# Side-chain replacements in a minibinder against the copper chaperone PCu(A)C

The site on the copper chaperone PCu(A)C, from an Alphaproteobacteria bacterium, posed a problem of mixed chemistry. Its strands presented methionines and phenylalanines among histidines and charged residues, so a binder had to cover nonpolar surface while accommodating the polar groups beside it. The starting design, a 63-residue minibinder, met this site mainly with its first helix and second strand.

Target sequence: MKISHCTFLFLLSVFFMGANAHAEHNCARDAFAFASLKGVAHGAAFMTLHNPTKHEWNITKVTSDRAARTELHDHEHNAQGVMRMVHLKQLTIPAGASVSLAPSGKHVMLFDVKTPLVAGESFTVVFSDNNHIVCTVPITVRDR

Starting binder sequence: MKTFIFIYEYDPDNPNTEEQFQELMPKYYYKYSKKFGKDLVVEAKPVKKGGKHYVVITVTIED

Predicted complex (target, then binder):
């Protein structure tokens, strides 16, 4: 595969219209993980996180009972094709805003997955702001 | 500061190469962050030399 990766830009999108001021909102949508590759004990989960509250989230912790260690990570690219994988110690989501966690950008890393992820399974990822859970996300495992 | 370097040749036309490449960064991150008990940076740099394609994985650990 050639490496002509275009950067993704995303930064977006505000849900307008306050029409949902008291509606229950899923704090994540399109949440999935790929089925495990044979012999690979690490995985990743992707989703769009949405903060439906009136106050900012400062997510400092992500956990899952499916993995020995779970972290938020980012992939950074430069113009020379160098890719850096870095641990995100904090993810800030403004009130009412959404953030995309996608394969070529920010994502949840699952290290040392306890049993291989099989398409059709579900598991949970939990996001916390200073020891307070702000979002619990069911993750659907799918084929690559 | 400690630095570890790993070099892998790959075939850019092999569709399985990208999967292997994407596996290497988290593999080295987890191994060394656990061994040294701290966060670190993993970089992957594509290099073309002598008509061949390589990926250079660099793990950098701060003191």
């Amino acid at each position: 595969m050639k490496i002509s990766h275009c950067t993704f830009l995303f930064l977006l999108s505000v849900f307008f219209m306050g029409a949902n001021a008291h509606a229950e909102h899923n704090c994540a949508r399109d949440a999935f993980a790929f089925a495990s590759l044979k012999g690979v004990a690490h995985g990743a989960a992707f989703m769009t996180l949405h903060n439906p509250t009136k106050h900012e989230w400062n997510i400092t912790k992500v956990t899952s009972d499916r993995a020995a260690r779970t972290e938020l990570h980012d992939h950074e690219h430069n113009a020379q094709g160098v890719m850096r994988m870095v641990h995100l110690k904090q993810l800030t989501i403004p009130a009412g805003a959404s953030v995309s966690l996608a394969p070529s950008g920010k994502h949840v890393m699952l290290f040392d997955v306890k049993t291989p992820l099989v398409a059709g399974e579900s598991f949970t990822v939990v996001f916390s702001d200073n020891n307070h859970i702000v979002c619990t996300v069911p993750i659907t495992v799918r084929d690559r | 500061m400690k630095t570890f370097i790993f070099i892998y040749e790959y075939d850019p036309d092999n569709p399985n190469t990208e999967e292997q490449f994407q596996e290497l960064m988290p593999k080295y991150y987890y191994k060394y962050s656990k061994k040294f008990g701290k966060d670190l940076v993993v970089e992957a740099k594509p290099v073309k030399k002598g008509g061949k394609h390589y990926v250079v994985i660099t793990v950098t650990i701060e003191d």

All structures and binding outcomes described here were computed, and none was measured. Each round made a replacement in the reference, meaning the best design up to that point.

## 1. Round L40P

L40P changed a binder loop residue that only grazed target Met85. My reading of the prediction was a probable gain in affinity, and the variant became the reference. Pro40 made no persistent target contact, although binder Glu19 gained a salt bridge to target Arg144. Proline may have stiffened the loop leading into the second strand, but the local contacts did not explain the gain.

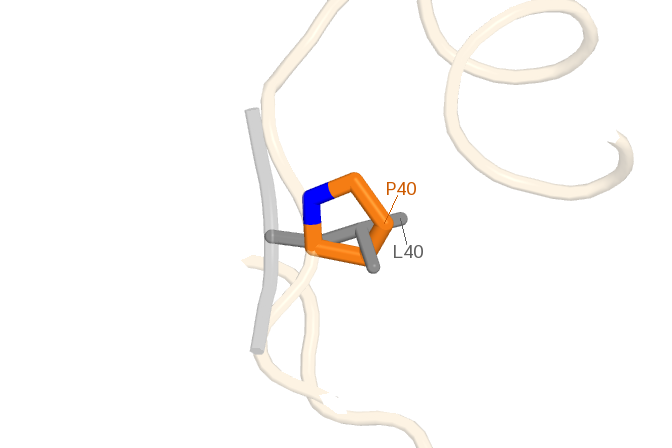
L40P is shown with the old side chain in gray and the new in orange; target residues, blue in these close-ups, are too distant to appear here. Each close-up shows one of several predicted models, with close polar atoms joined by dashes; the text goes by what most predictions agree on, which may be fewer bonds.

## 2. Round E9Q

E9Q removed a negative charge from the binder's first strand, where Glu9 had no lasting target contact. Carrying it, the binder formed a predicted interaction that roughly matched that of the reference, which was retained. Gln9 also stayed clear of the target, so the charge here probably mattered little.

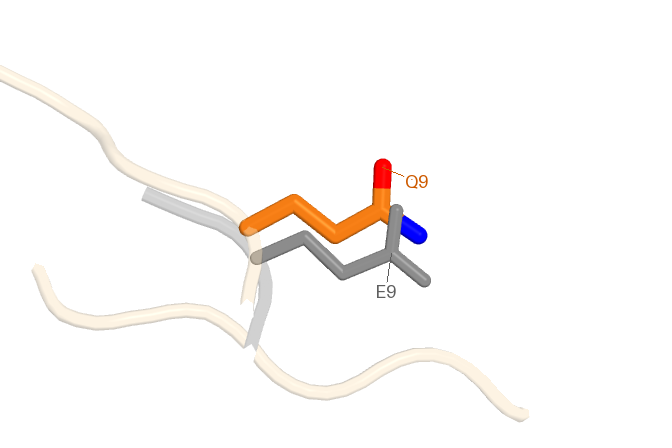
E9Q is shown with no target residue near enough to draw.

## 3. Round P26R

P26R replaced a proline in the binder's helix that lay against target His42, Met85 and Met109. All told, the variant was predicted to bind more strongly, and it became the reference. Arg26 kept both methionine contacts and reached target Ala44 and His107 in place of His42. Binder Gln22 and Tyr30 gained hydrogen bonds to target His75 and Asp112, respectively. Arginine formed no salt bridge, so the benefit probably came from its long chain covering more surface, perhaps helped by a more regular helix.

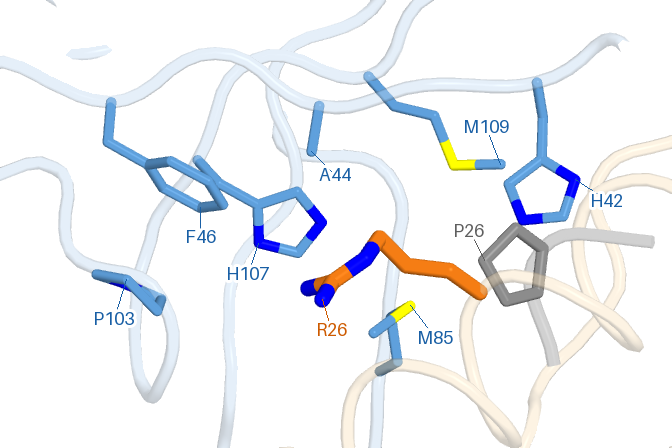
P26R is shown with target His42, Ala44, Phe46, Met85, Pro103, His107 and Met109.

## 4. Round S33V

S33V replaced a helix serine that hydrogen-bonded to target Arg69. The calculations pointed to a probable loss in affinity, and the reference stood. Val33 rested on target Phe111 but could not make the hydrogen bond, and binder Tyr29 lost its own bond to target Glu71. The added nonpolar contact apparently did not compensate, even with a new salt bridge between binder Asp39 and Arg69.

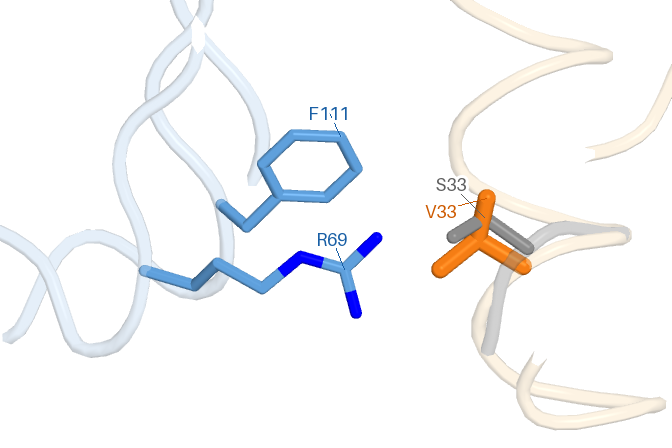
S33V is shown with target Arg69 and Phe111.

## 5. Round V42R

V42R altered the binder's second strand, where Val42 was hydrogen-bonded backbone to backbone with target Met85. With this replacement, the modelled interaction was far weaker than that of the reference. Arg42 preserved the pairing and added a hydrogen bond to target His73, but binder Met25 lost contact with target Met83 and Arg84, and binder Arg26 with Met85. The longer side chain probably crowded the helix away from its packing surface.

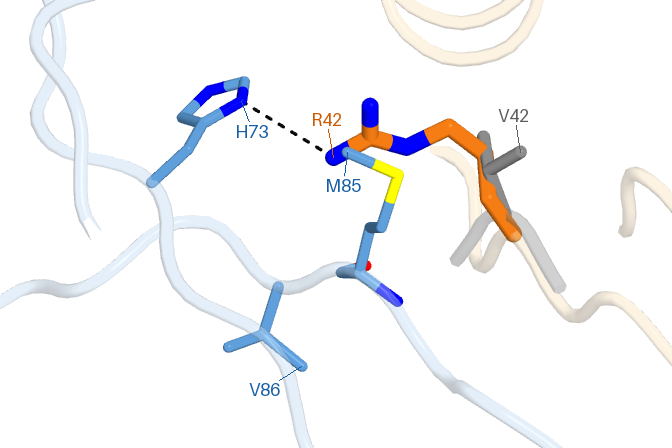
V42R is shown with target His73, Met85 and Val86.

## 6. Round E9Q

E9Q was tried again, now in the reference containing Arg26, with binder Glu9 still away from the interface. Overall, the variant was predicted to bind no differently and was not adopted. Gln9 again found no target partner, consistent with the earlier round.

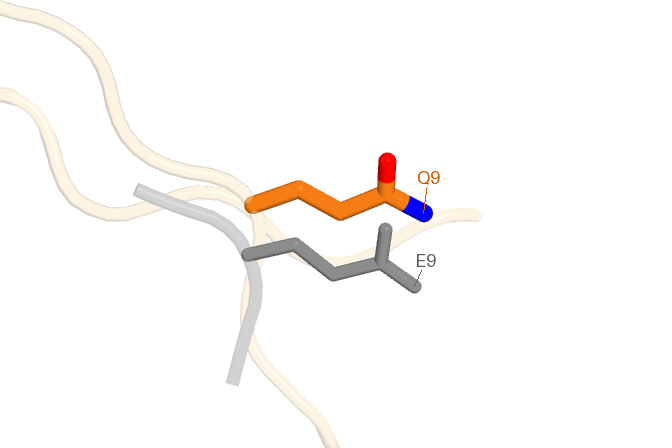
E9Q is shown with no target residue in drawing range.

## 7. Round I5T

I5T put a smaller, polar residue in the binder's first strand, where Ile5 had no sustained target contact. I read the prediction as probably no real difference in affinity, and the reference remained. Thr5 was equally detached from the target, and its similar β-branched shape may have preserved the strand.

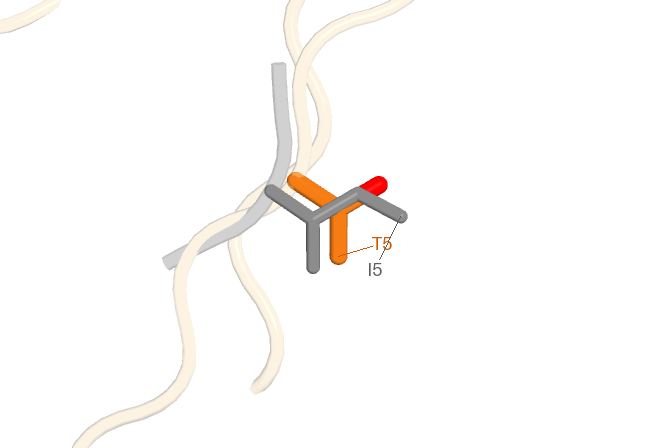
I5T is shown without target residues, none being close.

## 8. Round T3I

T3I made the opposite exchange in the same strand, at a threonine that also lacked a stable target contact. The binder carrying it matched the reference in predicted strength and was not kept. Ile3 did not engage the target, and a new contact between binder Pro46 and target Gly81 brought no evident benefit.

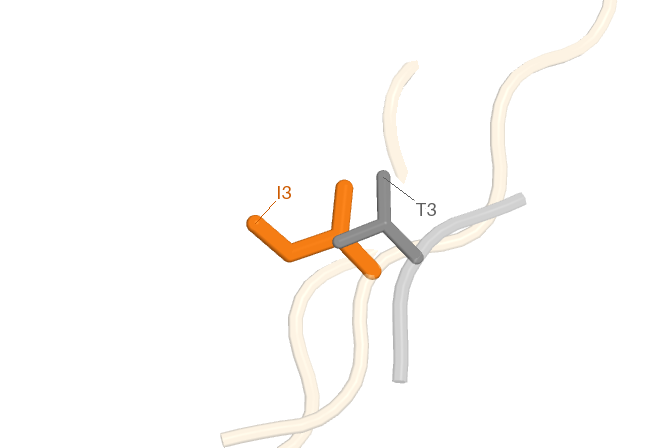
T3I is shown with no target residue nearby.

## 9. Round A44P

A44P changed a binder strand residue that both touched target Met83 and hydrogen-bonded to its backbone. Taken as a whole, the variant was predicted to bind more weakly and was set aside. Pro44 still touched Met83, but the hydrogen bond disappeared, as did the packing of binder Phe21 on that methionine. Proline has no amide hydrogen to donate, which probably loosened the pairing between the strands.

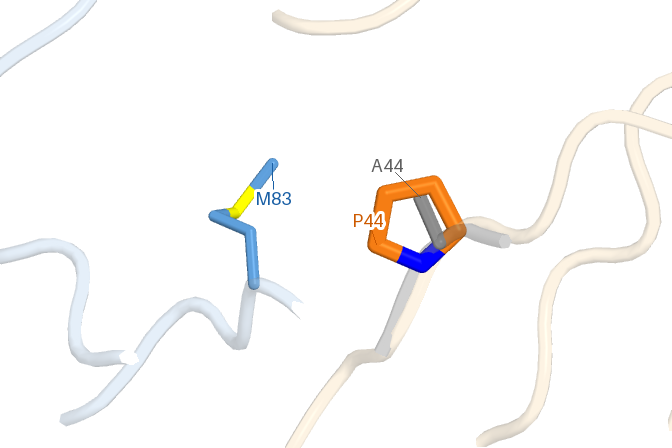
A44P is shown with target Met83.

## 10. Round Y29E

Y29E replaced a helix tyrosine that hydrogen-bonded to target Glu71 and lay against His73, Met85, Met109 and Phe111. The computed result suggested a large loss in affinity, leaving the reference unchanged. Glu29 gave up the hydrogen bond and the Phe111 contact, and it placed a negative charge near Glu71. Repulsion probably compounded the loss of the aromatic ring and its hydroxyl.

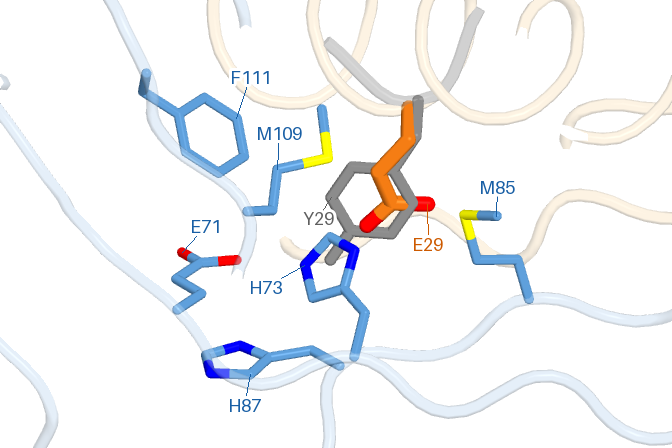
Y29E is shown with target Glu71, His73, Met85, His87, Met109 and Phe111.

## 11. Round E18N

E18N shortened and neutralized a binder helix residue that rested on target Ser104. Carrying Asn18, the binder was expected to interact about as strongly as the reference, which was kept. The asparagine only brushed target Met83 and Ser104, suggesting that the original contact had contributed little.

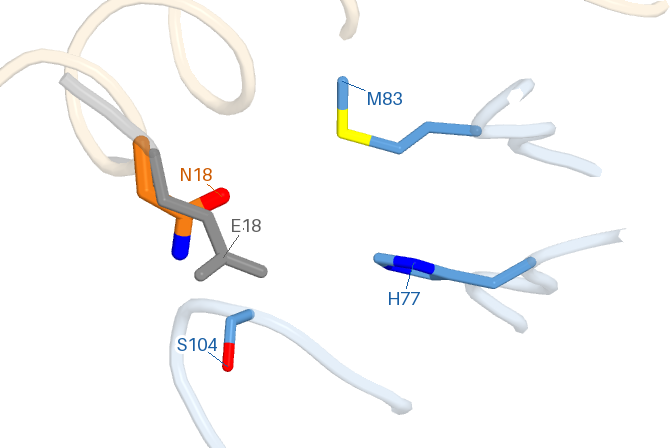
E18N is shown with target His77, Met83 and Ser104.

## 12. Round Y29H

Y29H put a smaller ring in place of the binder tyrosine that bonded to target Glu71 and covered His73, Met85, Met109 and Phe111. In sum, the variant was predicted to bind more weakly and was not retained. His29 touched His73 and Met85 but no longer reached Glu71, Met109 or Phe111. Tyrosine's length and hydroxyl therefore seemed important. The penalty was smaller than with glutamate, plausibly because histidine kept a ring and brought no negative charge.

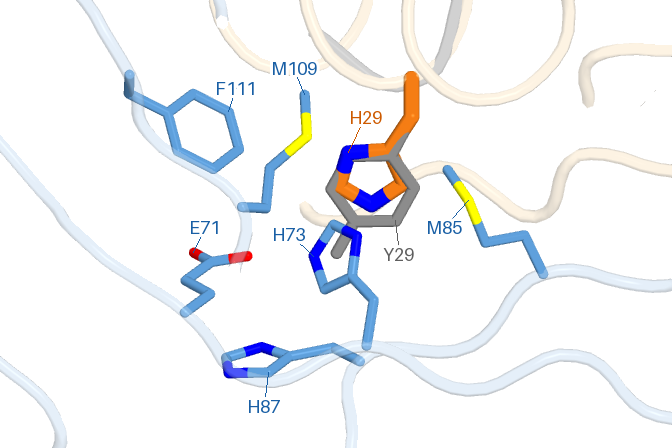
Y29H is shown with target Glu71, His73, Met85, His87, Met109 and Phe111.

## 13. Round E43V

E43V replaced a glutamate in the binder's second strand that touched target Val82 and formed a salt bridge with Arg84. My reading was that predicted affinity probably did not change, so the reference stayed. Val43 lay against Arg84 without the salt bridge or the Val82 contact. The charge pair appeared dispensable, at least when the substitute was well suited to a strand.

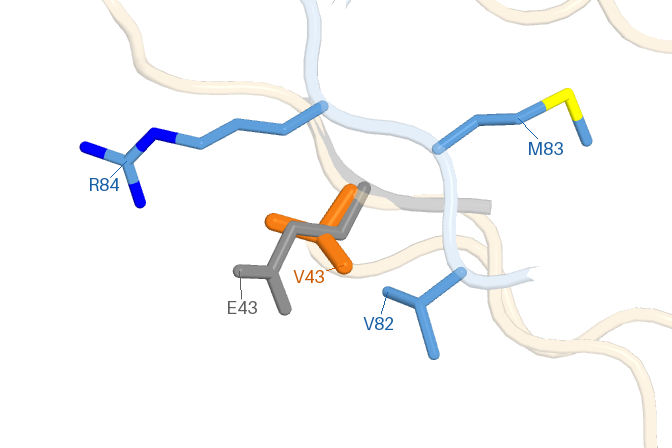
E43V is shown with target Val82, Met83 and Arg84.

## 14. Round S33L

S33L placed leucine at the binder serine that hydrogen-bonded to target Arg69. The resulting interaction was modelled as far weaker than that of the reference. Leu33 pressed against Arg69 and target Phe111 without a hydrogen bond. Both nonpolar replacements had now fared poorly, the larger one more so, which suggested a tight space suited to a small polar group.

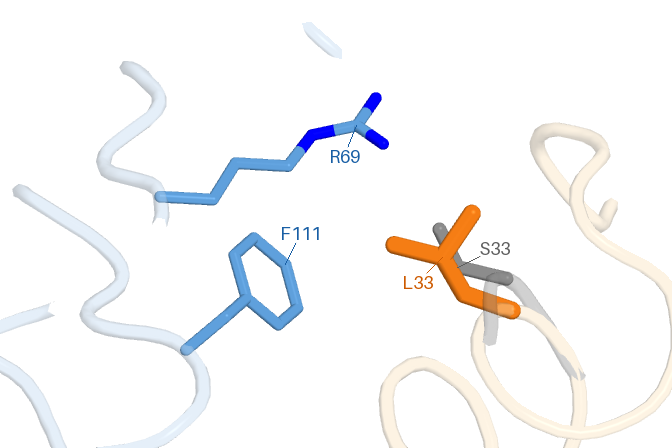
S33L is shown with target Arg69 and Phe111.

## 15. Round V42Y

V42Y introduced an aromatic ring where the binder's backbone paired with target Met85. All told, the variant was predicted to bind much more weakly and was discarded. Tyr42 maintained the pairing and lay against Met85, but binder Tyr29 lost its hydrogen bond to target Glu71, and binder Met25 and Val41 lost contact with target Arg84. As with arginine, extra bulk seemed to disturb neighboring contacts.

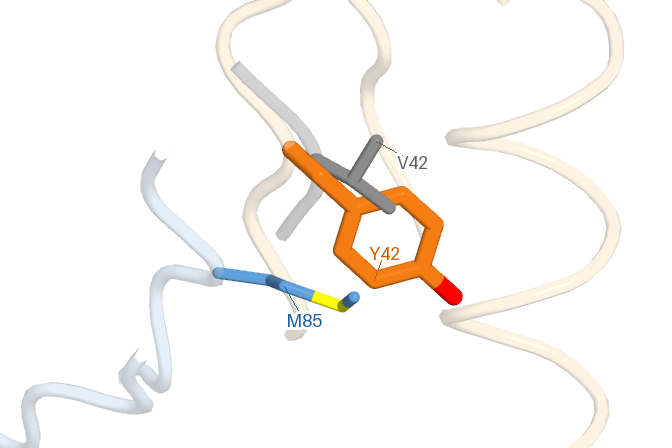
V42Y is shown with target Met85.

## 16. Round M25H

M25H replaced a helix methionine that lay across target His75, Met83, Arg84 and Met85. The prediction indicated a probable large loss in affinity, and the reference held. His25 gained a hydrogen bond to the Met85 backbone but lost His75. The hydrogen bond from binder Tyr29 to target Glu71 and the salt bridge from binder Glu43 to Arg84 also vanished. A rigid, polar ring probably fitted this space less well than a flexible, nonpolar chain.

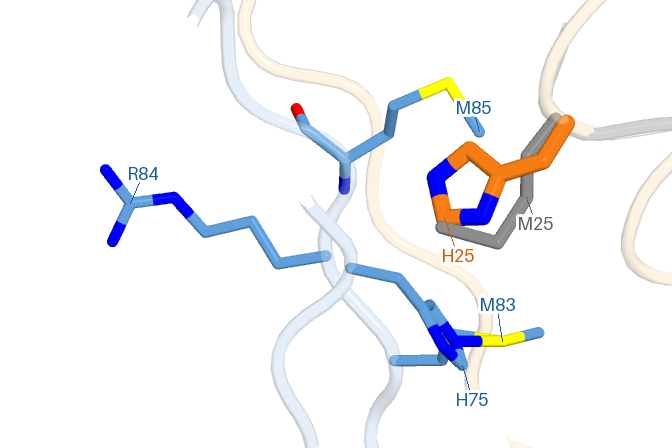
M25H is shown with target His75, Met83, Arg84 and Met85.

## 17. Round E43P

E43P put proline at the binder strand position that touched target Val82 and paired with the charge of Arg84. Carrying it, the binder formed a far weaker predicted interaction, and the variant was dropped. Pro43 only skimmed target Val82, Met83 and Arg84, and binder Ala44 lost its packing on Met83. Because valine had been tolerated without the salt bridge, distortion of the strand was the likelier cause.

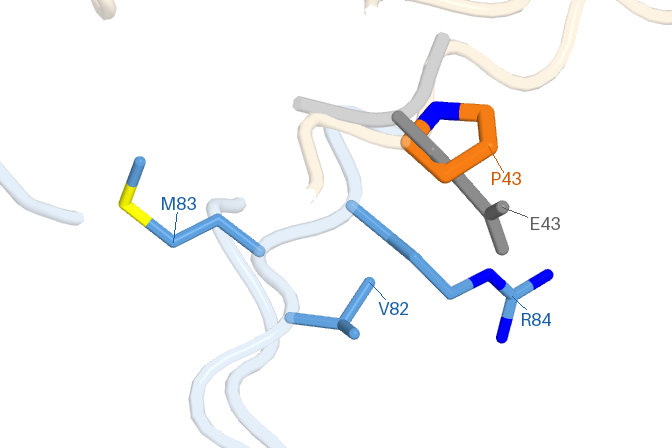
E43P is shown with target Val82, Met83 and Arg84.

## The final design and the preferences of the site

The best design carried P26R/L40P. Its interface was modelled with confidence, and it was predicted to bind far better than the starting design.

Final binder sequence: MKTFIFIYEYDPDNPNTEEQFQELMRKYYYKYSKKFGKDPVVEAKPVKKGGKHYVVITVTIED

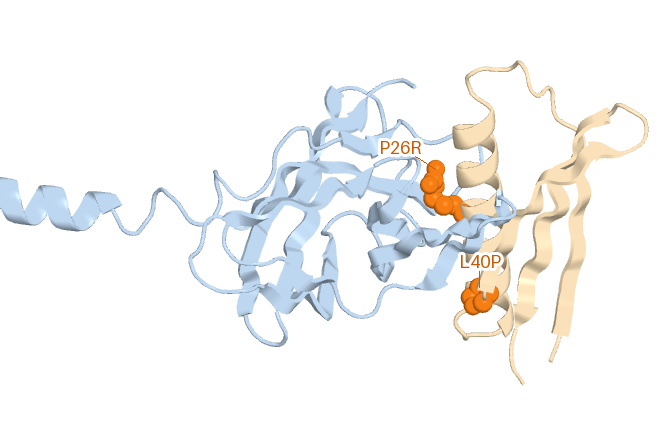
The final complex is shown with the target in pale blue, the binder in pale orange and the side chains that differ from the start as orange spheres.

The predictions favored a helix covering the target's methionine-rich surface, alongside a strand paired with target Met83 and Met85. In the helix, they favored flexible, nonpolar Met25, long Arg26 over target Met85 and Met109, Tyr29 reaching Glu71 and Phe111, and small, polar Ser33 beside Arg69. In the strand, they favored compact Val42, a strand-compatible residue at 43 and an available backbone amide at 44. Proline was beneficial in the preceding loop, at 40, while binder positions 3, 5, 9 and 18 tolerated the replacements tried.

The predictions disfavored proline within the paired strand, bulk at binder position 42, larger nonpolar side chains at 33, histidine at 25, and shorter residues at 29, especially an acidic one facing target Glu71. New hydrogen bonds did not rescue replacements that disturbed the surrounding packing.